A binder for this site on the DUF952 domain-containing protein from the Terrabacteria group faces a mixed chemical problem: methionine, valine and aromatic side chains lie alongside histidines and several acidic residues. Every structure and outcome described here is computed, and none has been measured.

Target sequence: METYHRESAAAREAGITYHLVPVPVWEAAKSTEWYTPEAYEADGFIHCTNGIDQLVDVATMFYVADDREFRVLVLDVSSINSDIRYDDDGQLFPHIYGPLNTSAVVGEFAVSRLDDGTFLSINR

Starting sequence of the 77-residue minibinder: MTIEELRALYEEIIAYFVEYRRRGGGSERARLRFIAERREELRRIVRSLRSMPRTPEEEAEIDDIATKAELALAYNQ

Modelled complex:
Amino acid sequence: METYHRESAAAREAGITYHLVPVPVWEAAKSTEWYTPEAYEADGFIHCTNGIDQLVDVATMFYVADDREFRVLVLDVSSINSDIRYDDDGQLFPHIYGPLNTSAVVGEFAVSRLDDGTFLSINR
Amino acid sequence: MTIEELRALYEEIIAYFVEYRRRGGGSERARLRFIAERREELRRIVRSLRSMPRTPEEEAEIDDIATKAELALAYNQ
């Protein structure tokens, strides 16, 4: 937990957050003005993660069986038009209540995986 | 319970979250109740792992499962 909290503080200080998305979903959405993830209607918000170590660990928990390739989007928080909330104790998992304006995406990178589906940290 | 039994319970709870999100449907009230019940089960697993007798060799495995369960608690709010 200490590493996750340290990474969350760093992301919040830098004014960024991360969002995990399957490649085919992002390729279809990235040229549009607004994006919602596949789980948006089920969750009621867009899940974000304030750190790569917690991102890959929760991805392994919940997406290990999903054999698609994934991207991590780097979001500039000040550019996000919808309301964003930091409700968990470590502020590890921001929630965006509304669609994401794609103009808030300031970077993206691939996520490496083991053959068993485990997501790997890329210390970047 | 043993470390192995607590790990199996943890994995079962994670599988319930995955299936529930994939299936969708149900009312907001049913979703919130499902989340609250699974979160309480995760808290009990963390308490059991944190309080159980252990050898130095077992400490790393106990910390691994407990940390994963704590992270799952933070994620499923």

On the binder's first helix, Ile14, Phe17 and Val18 rest against target Phe62, and Arg21 forms a salt bridge with target Asp43. On its third helix, Lys68, Glu70, Leu71, Ala74 and Tyr75 meet the target. Each trial makes swaps in the working design, the best binder so far, and is compared with it.

In trial 1, giving the binder Ile14 to Phe and Leu71 to Asn is predicted to make it bind far worse. Ile14 originally lies against target Met61 and Phe62, and Leu71 among target Tyr4, Gln54, Val58, Met61 and Phe93. The variant cannot be placed reliably, so its contacts are unknown. A polar amide plausibly suits that largely nonpolar patch poorly, although the bulkier Phe14 may also contribute.

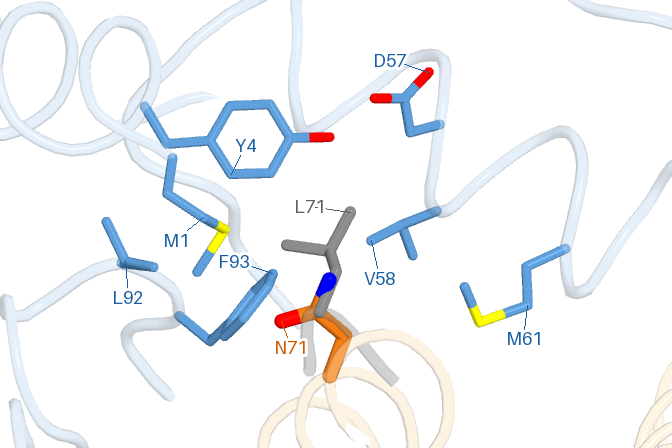
Binder Leu71 to Asn, with the old side chain in gray, the new one in orange, and target residues including Tyr4, Val58, Met61 and Phe93 in blue. The close-ups each come from a single predicted structure, whose polar contacts are dashed; the text follows the consensus of the predictions, so the two can differ.

The trial 2 variant, Glu12 to Gln with Thr67 to Asp, is predicted to bind better. Position 12, on the first helix, makes no lasting target contact in either form. On the third helix, Thr67 grazes target Met1 and Tyr4, whereas Asp67 has no consistent partner. The contacts do not explain the gain. Both swaps enter the working design.

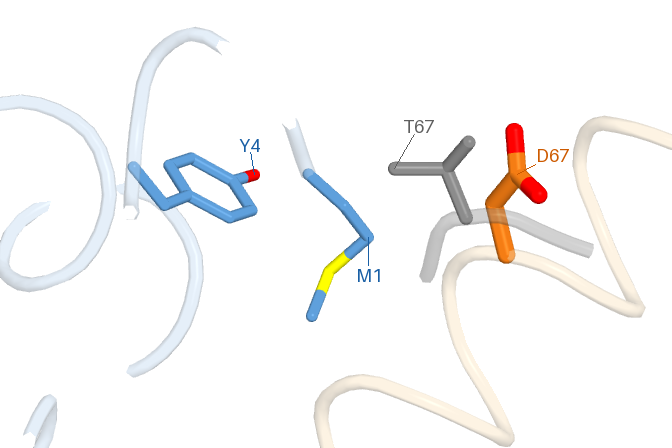
Binder Thr67 to Asp, beside target Met1 and Tyr4.

Between the working design and the trial 3 variant, Leu71 to Arg with Tyr75 to Glu, the better predicted binder is the working design, by far. Leu71 and Tyr75 share target Val58 and Phe93, and the tyrosine also meets target His47 and Phe62. Neither replacement holds a contact, and the binder sits differently. The cost of burying charges against nonpolar side chains is a likely cause.

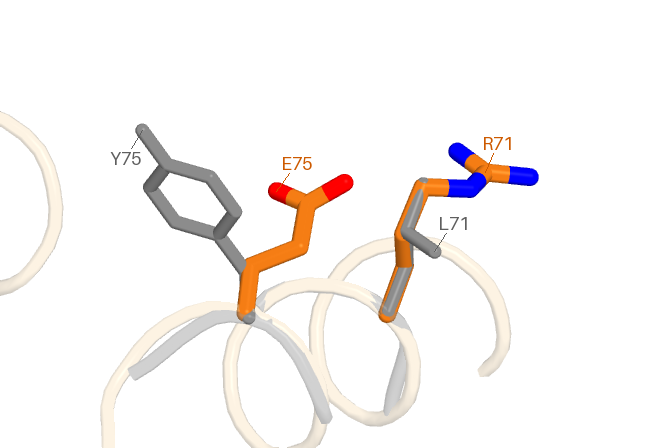
Binder Leu71 to Arg and Tyr75 to Glu, with the old binder overlaid on the new pose and no target residue near enough to draw.

If the binder receives Lys68 to Arg and Ala74 to Glu, as in trial 4, it is expected to bind worse. Arg68 only brushes target Met61, against which the lysine packs. Glu74 keeps the alanine's contact with target Phe93 and adds target Leu92, but brings its carboxylate close to target Asp88 and Asp89. Repulsion may outweigh the extra packing.

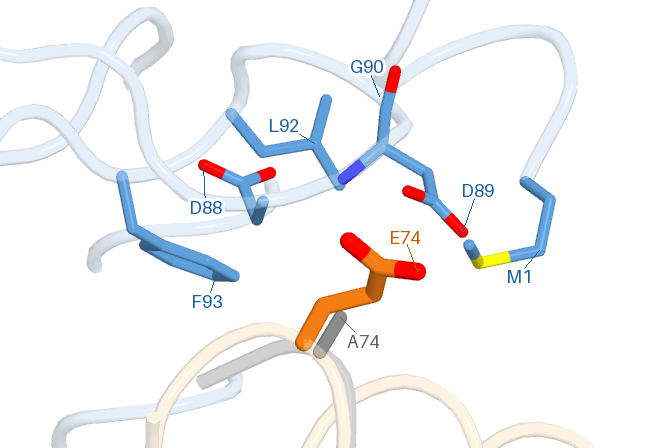
Binder Ala74 to Glu, with target Asp88, Asp89, Leu92 and Phe93.

The trial 5 variant, Ile14 to Ala with Tyr75 to Phe, is computed to bind far worse. Phe75 retains the tyrosine's packing partners, but Ala14 no longer reaches target Phe62, and binder Lys68 and Leu71 both lose target Met61. Thinner nonpolar cover over these target residues could account for the result, though a role for the missing hydroxyl cannot be excluded.

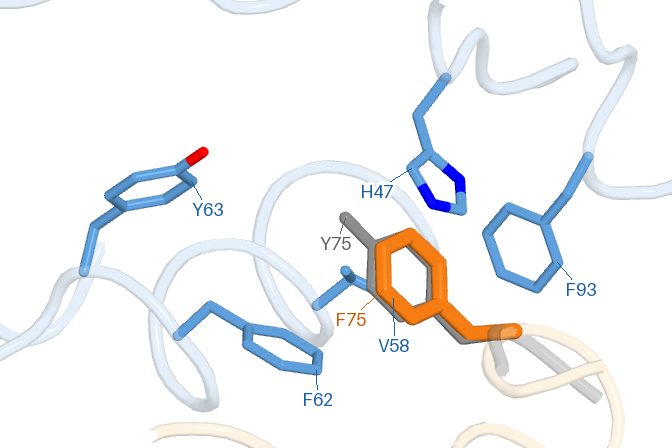
Binder Tyr75 to Phe, among target His47, Val58, Phe62 and Phe93.

Trial 6 sets Val18 to Arg with Leu71 to Ile against the working design, and the prediction favors the working design. Arg18 still meets target Phe62 and adds a hydrogen bond to the backbone of target Met61. Ile71 keeps target Tyr4 and Met61 but lacks the leucine's contacts with target Asp57, Val58 and Phe93. In this pairing, the new bond apparently fails to offset the lost packing.

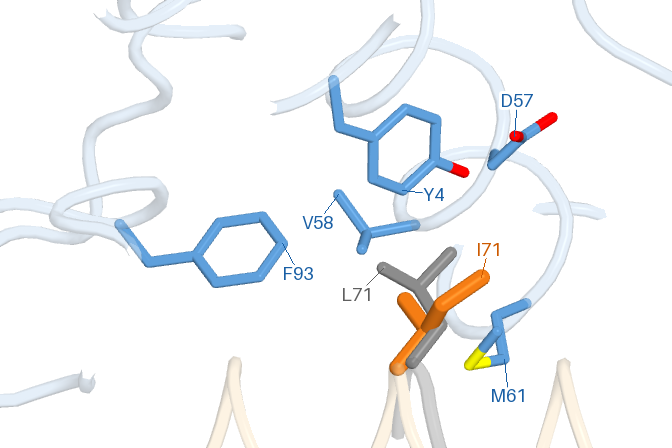
Binder Leu71 to Ile, with target Tyr4, Asp57, Val58, Met61 and Phe93.

Given Tyr10 to Trp and Leu71 to Ile in trial 7, the binder is predicted to bind better. On the first helix, the larger Trp10 ring settles against target Met61, which the tyrosine only grazes. Ile71 now meets target Met1, Tyr4, Gln54, Val58, Met61 and Phe93. Binder Arg21 gains a hydrogen bond to target His47, and binder Asp67 one to the backbone of target Met1, although binder Val18 and Gln77 lose some packing. The contrast with trial 6 suggests that the isoleucine's fit depends on the accompanying swap. Both swaps are carried forward.

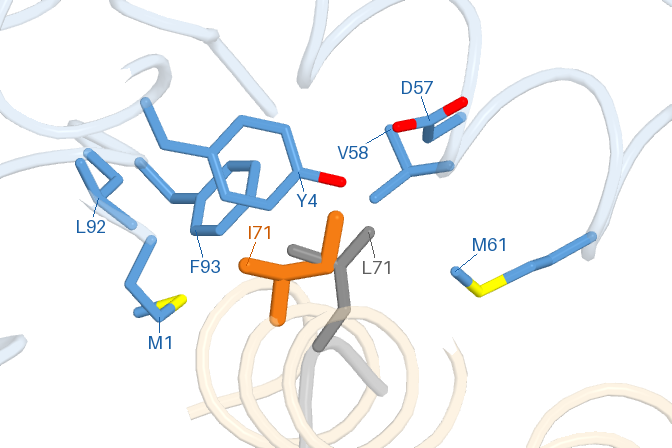
Binder Leu71 to Ile, among target Met1, Tyr4, Val58, Met61 and Phe93.

The trial 8 variant, Ile71 to Pro with Ala72 to Met, is modelled as binding far worse. Pro71 loses target Gln54, Val58 and Met61. Met72 extends the alanine's contact with target Phe62 to target Val58 and Met61, while binder Ile14 loses that phenylalanine. Proline lacks the backbone amide hydrogen that a helix uses and may distort the third helix.

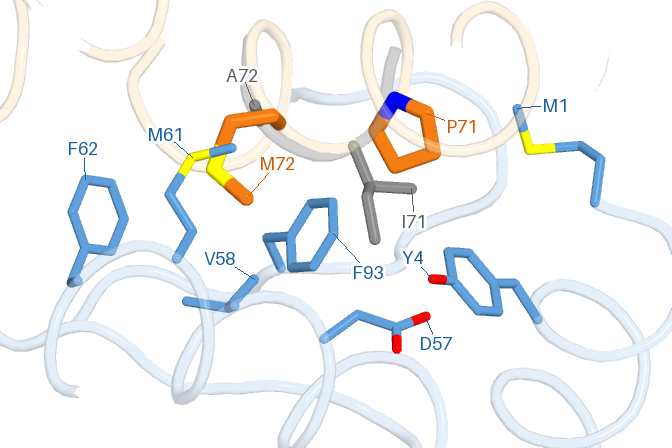
Binder Ile71 to Pro and Ala72 to Met, with target Tyr4, Val58, Met61 and Phe62.

Of the working design and the trial 9 variant, Gly24 to Leu with Lys68 to Met, the working design is predicted to bind far better. Met68 packs against target Met61 as the lysine does, while Leu24, in the loop after the first helix, loses the glycine's faint contact with target Glu41 and Ala42. Binder Ile14, Asp67 and Ile71 also lose interactions, perhaps because an altered loop shifts the helices.

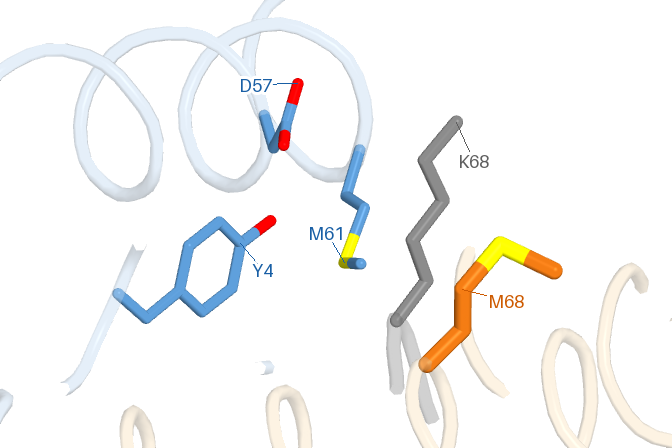
Binder Lys68 to Met, near target Tyr4, Asp57 and Met61.

With Gly25 to Trp and Tyr75 to Leu in trial 10, the binder is expected to bind far worse. Leu75 retains target Val58, Phe62 and Phe93 but loses both the packing and the backbone hydrogen bond with target His47. In the loop, Trp25 finds no stable partner where the glycine skims target Ala42. Either the shorter reach at 75 or the added bulk at 25 could be responsible.

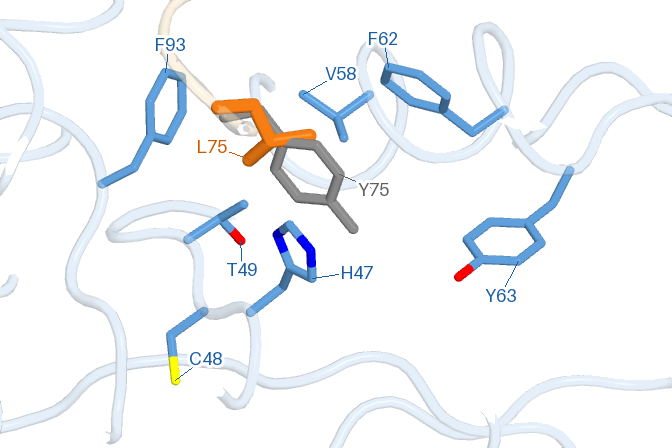
Binder Tyr75 to Leu, with target His47, Val58, Phe62 and Phe93.

The trial 11 variant, Asp67 to Phe with Tyr75 to Met, has far worse predicted binding. Phe67 lies against target Met1 and Tyr4 but cannot make the aspartate's hydrogen bond. Met75 preserves the backbone hydrogen bonds with target His47 and His95, yet no longer packs against the former, and binder Ile71 loses target Gln54 and Val58. Nonpolar character alone seems insufficient for this pair of positions.

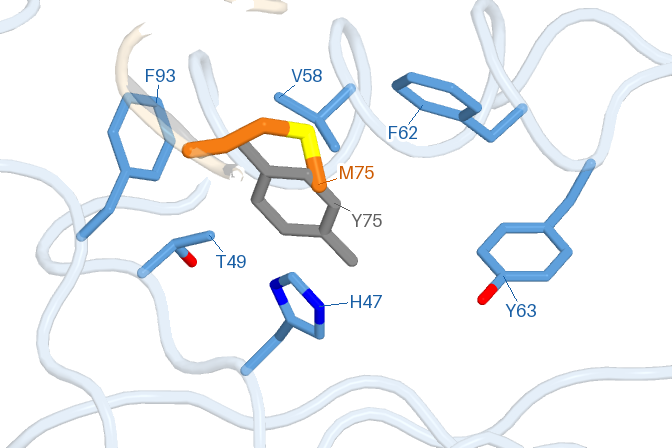
Binder Tyr75 to Met, beside target His47, Val58, Phe62 and Phe93.

Trial 12 compares Gly25 to Ala plus Ile71 to Tyr with the working design, and the computed advantage lies heavily with the working design. Ala25 skims target Ala42 much as the glycine does. Tyr71 gains target Leu92 but gives up target Gln54, Val58 and Met61, suggesting that the ring does not fit the isoleucine's space. An effect on the loop backbone remains possible.

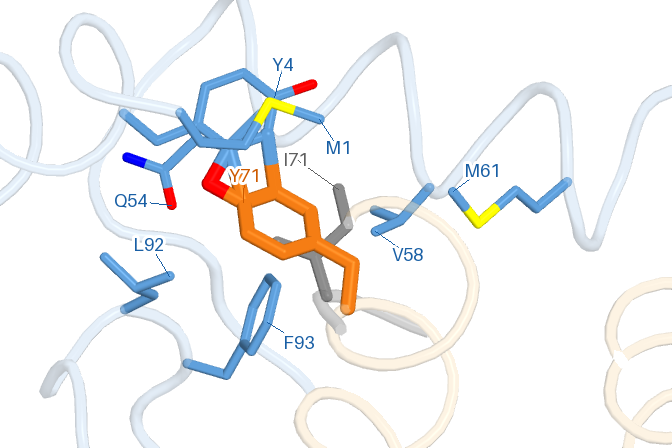
Binder Ile71 to Tyr, with target Tyr4, Val58, Met61, Leu92 and Phe93.

If the binder takes Ala74 to Trp and Tyr75 to Lys, as in trial 13, it is predicted to bind far worse. Trp74 adds target Asp89 to the alanine's partners, but Lys75 loses target Phe62, and binder Ile71 loses target Gln54 and Val58. The indole may push the helix out of position, and the lysine brings a charge into largely nonpolar surroundings.

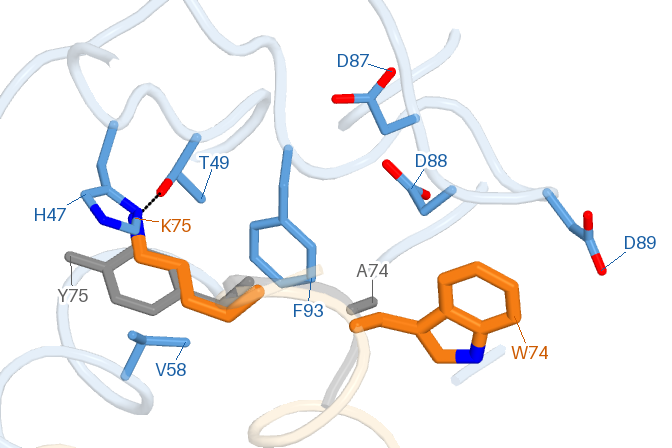
Binder Ala74 to Trp and Tyr75 to Lys, with target His47, Val58, Asp88, Asp89 and Phe93.

The trial 14 variant, Ile14 to Ala with Gln77 to Ser, is expected to bind far worse. Ala14 loses target Met61 and Phe62. At the binder's C terminus, Ser77 lacks the glutamine's hydrogen bond to the backbone of target Asp87 and makes only glancing contacts. Together with trial 5, this suggests that alanine is too small for position 14, although neither trial isolates it.

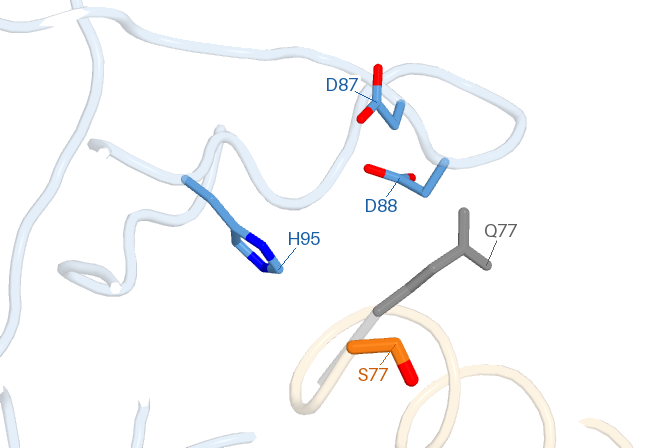
Binder Gln77 to Ser, near target Asp87, Asp88 and His95.

Of the working design and the trial 15 variant, Ile14 to Val with Arg43 to Phe, neither is predicted to bind appreciably better. Val14 keeps target Met61 and Phe62, so a slightly smaller branched hydrocarbon appears adequate. Binder Arg43, on the second helix, only brushes target Asp89, and its replacement has no persistent contact. The working design is unchanged.

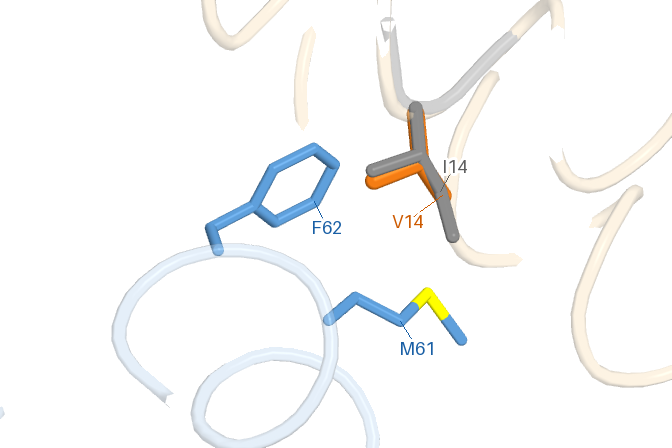
Binder Ile14 to Val, beside target Met61 and Phe62.

In trial 16, giving the binder Gly25 to Val and Ala72 to Trp is computed to weaken binding greatly. Val25 loses the light contact with target Ala42. Trp72 reaches target Met61 as well as Phe62, but binder Ile14 loses both, and binder Phe17 loses target Phe62. The indole plausibly wedges the first helix away from the patch.

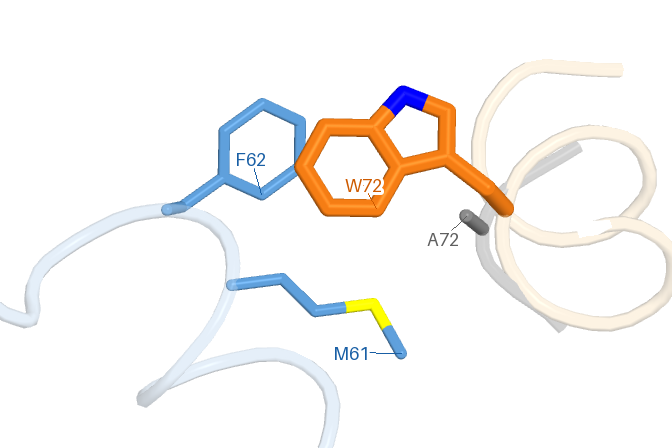
Binder Ala72 to Trp, with target Met61 and Phe62.

The trial 17 variant, Ile14 to Thr with Arg31 to Ala, is predicted to bind worse. Thr14 still meets target Met61 and Phe62. Since the similarly shaped valine is tolerated, placing a hydroxyl against these residues may be the cost. However, Ala31 on the second helix also loses a slight contact with target Phe45, and binder Gln77 loses its hydrogen bond.

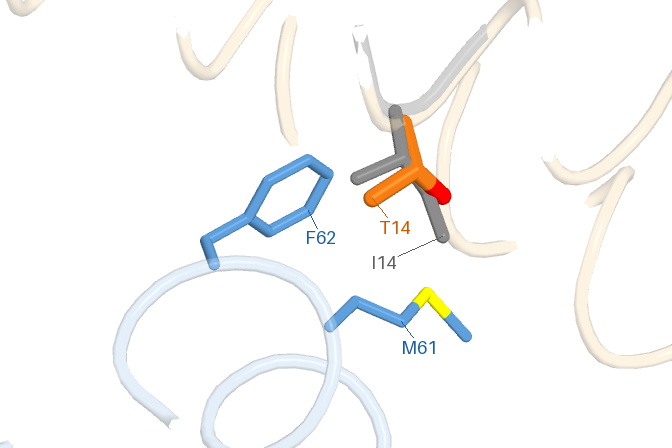
Binder Ile14 to Thr, beside target Met61 and Phe62.

Between the working design and the trial 18 variant, Gly25 to Val with Ala74 to Tyr, the prediction strongly favors the working design. Tyr74 keeps target Asp88 and Phe93 and adds target Leu92, while Val25 again has no steady partner. Binder Arg21 loses its packing with target Asp43 and its hydrogen bond to target His47. Added bulk at either swapped position may alter how the binder sits.

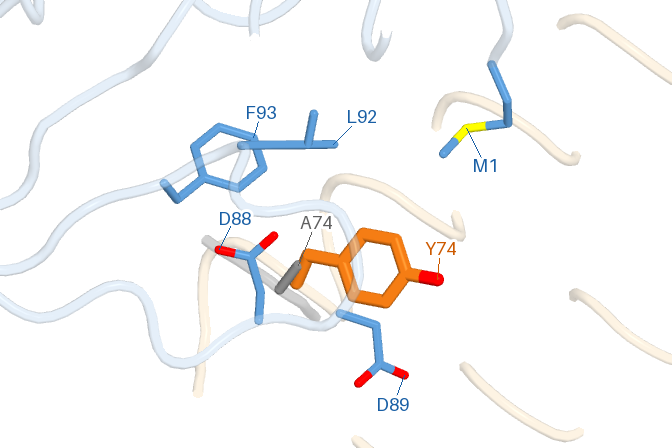
Binder Ala74 to Tyr, with target Asp88, Asp89, Leu92 and Phe93.

The best design overall is that of trial 7, which carries Tyr10 to Trp, Glu12 to Gln, Thr67 to Asp and Leu71 to Ile. It is predicted to bind far better than the starting design, and its interface is modelled with confidence.

Final sequence: MTIEELRALWEQIIAYFVEYRRRGGGSERARLRFIAERREELRRIVRSLRSMPRTPEEEAEIDDIADKAEIALAYNQ

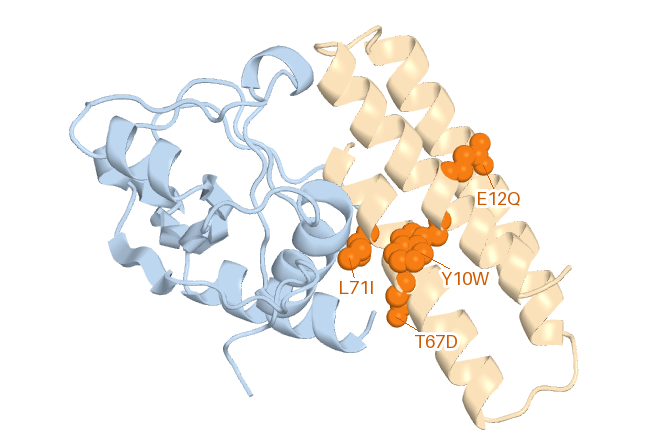
The whole final complex, with the target in pale blue, the binder in pale orange and the side chains that differ from the start as orange spheres.

The predictions favor a binder that covers target Val58, Met61, Phe62 and Phe93 with closely fitted nonpolar side chains, although the paired swaps make each positional preference an inference. On the first helix, this means Trp10, Ile or Val at 14, and Phe17. On the third, it means a branched aliphatic residue at 71 (Ile when paired with Trp10), small alanines at 72 and 74, Lys68 against target Met61, and Tyr75 reaching target His47. Around this core, binder Arg21 pairs with target Asp43 and His47, while binder Asp67 and Gln77 hydrogen bond to the target backbone.

The predictions disfavor designs with charged or polar residues, proline or an aromatic ring at binder position 71, alanine or threonine at 14, or any of the tested replacements for Tyr75. They also count against bulk at 72 or 74, an acid facing target Asp88 and Asp89, and loss of the binder's loop glycines at 24 and 25.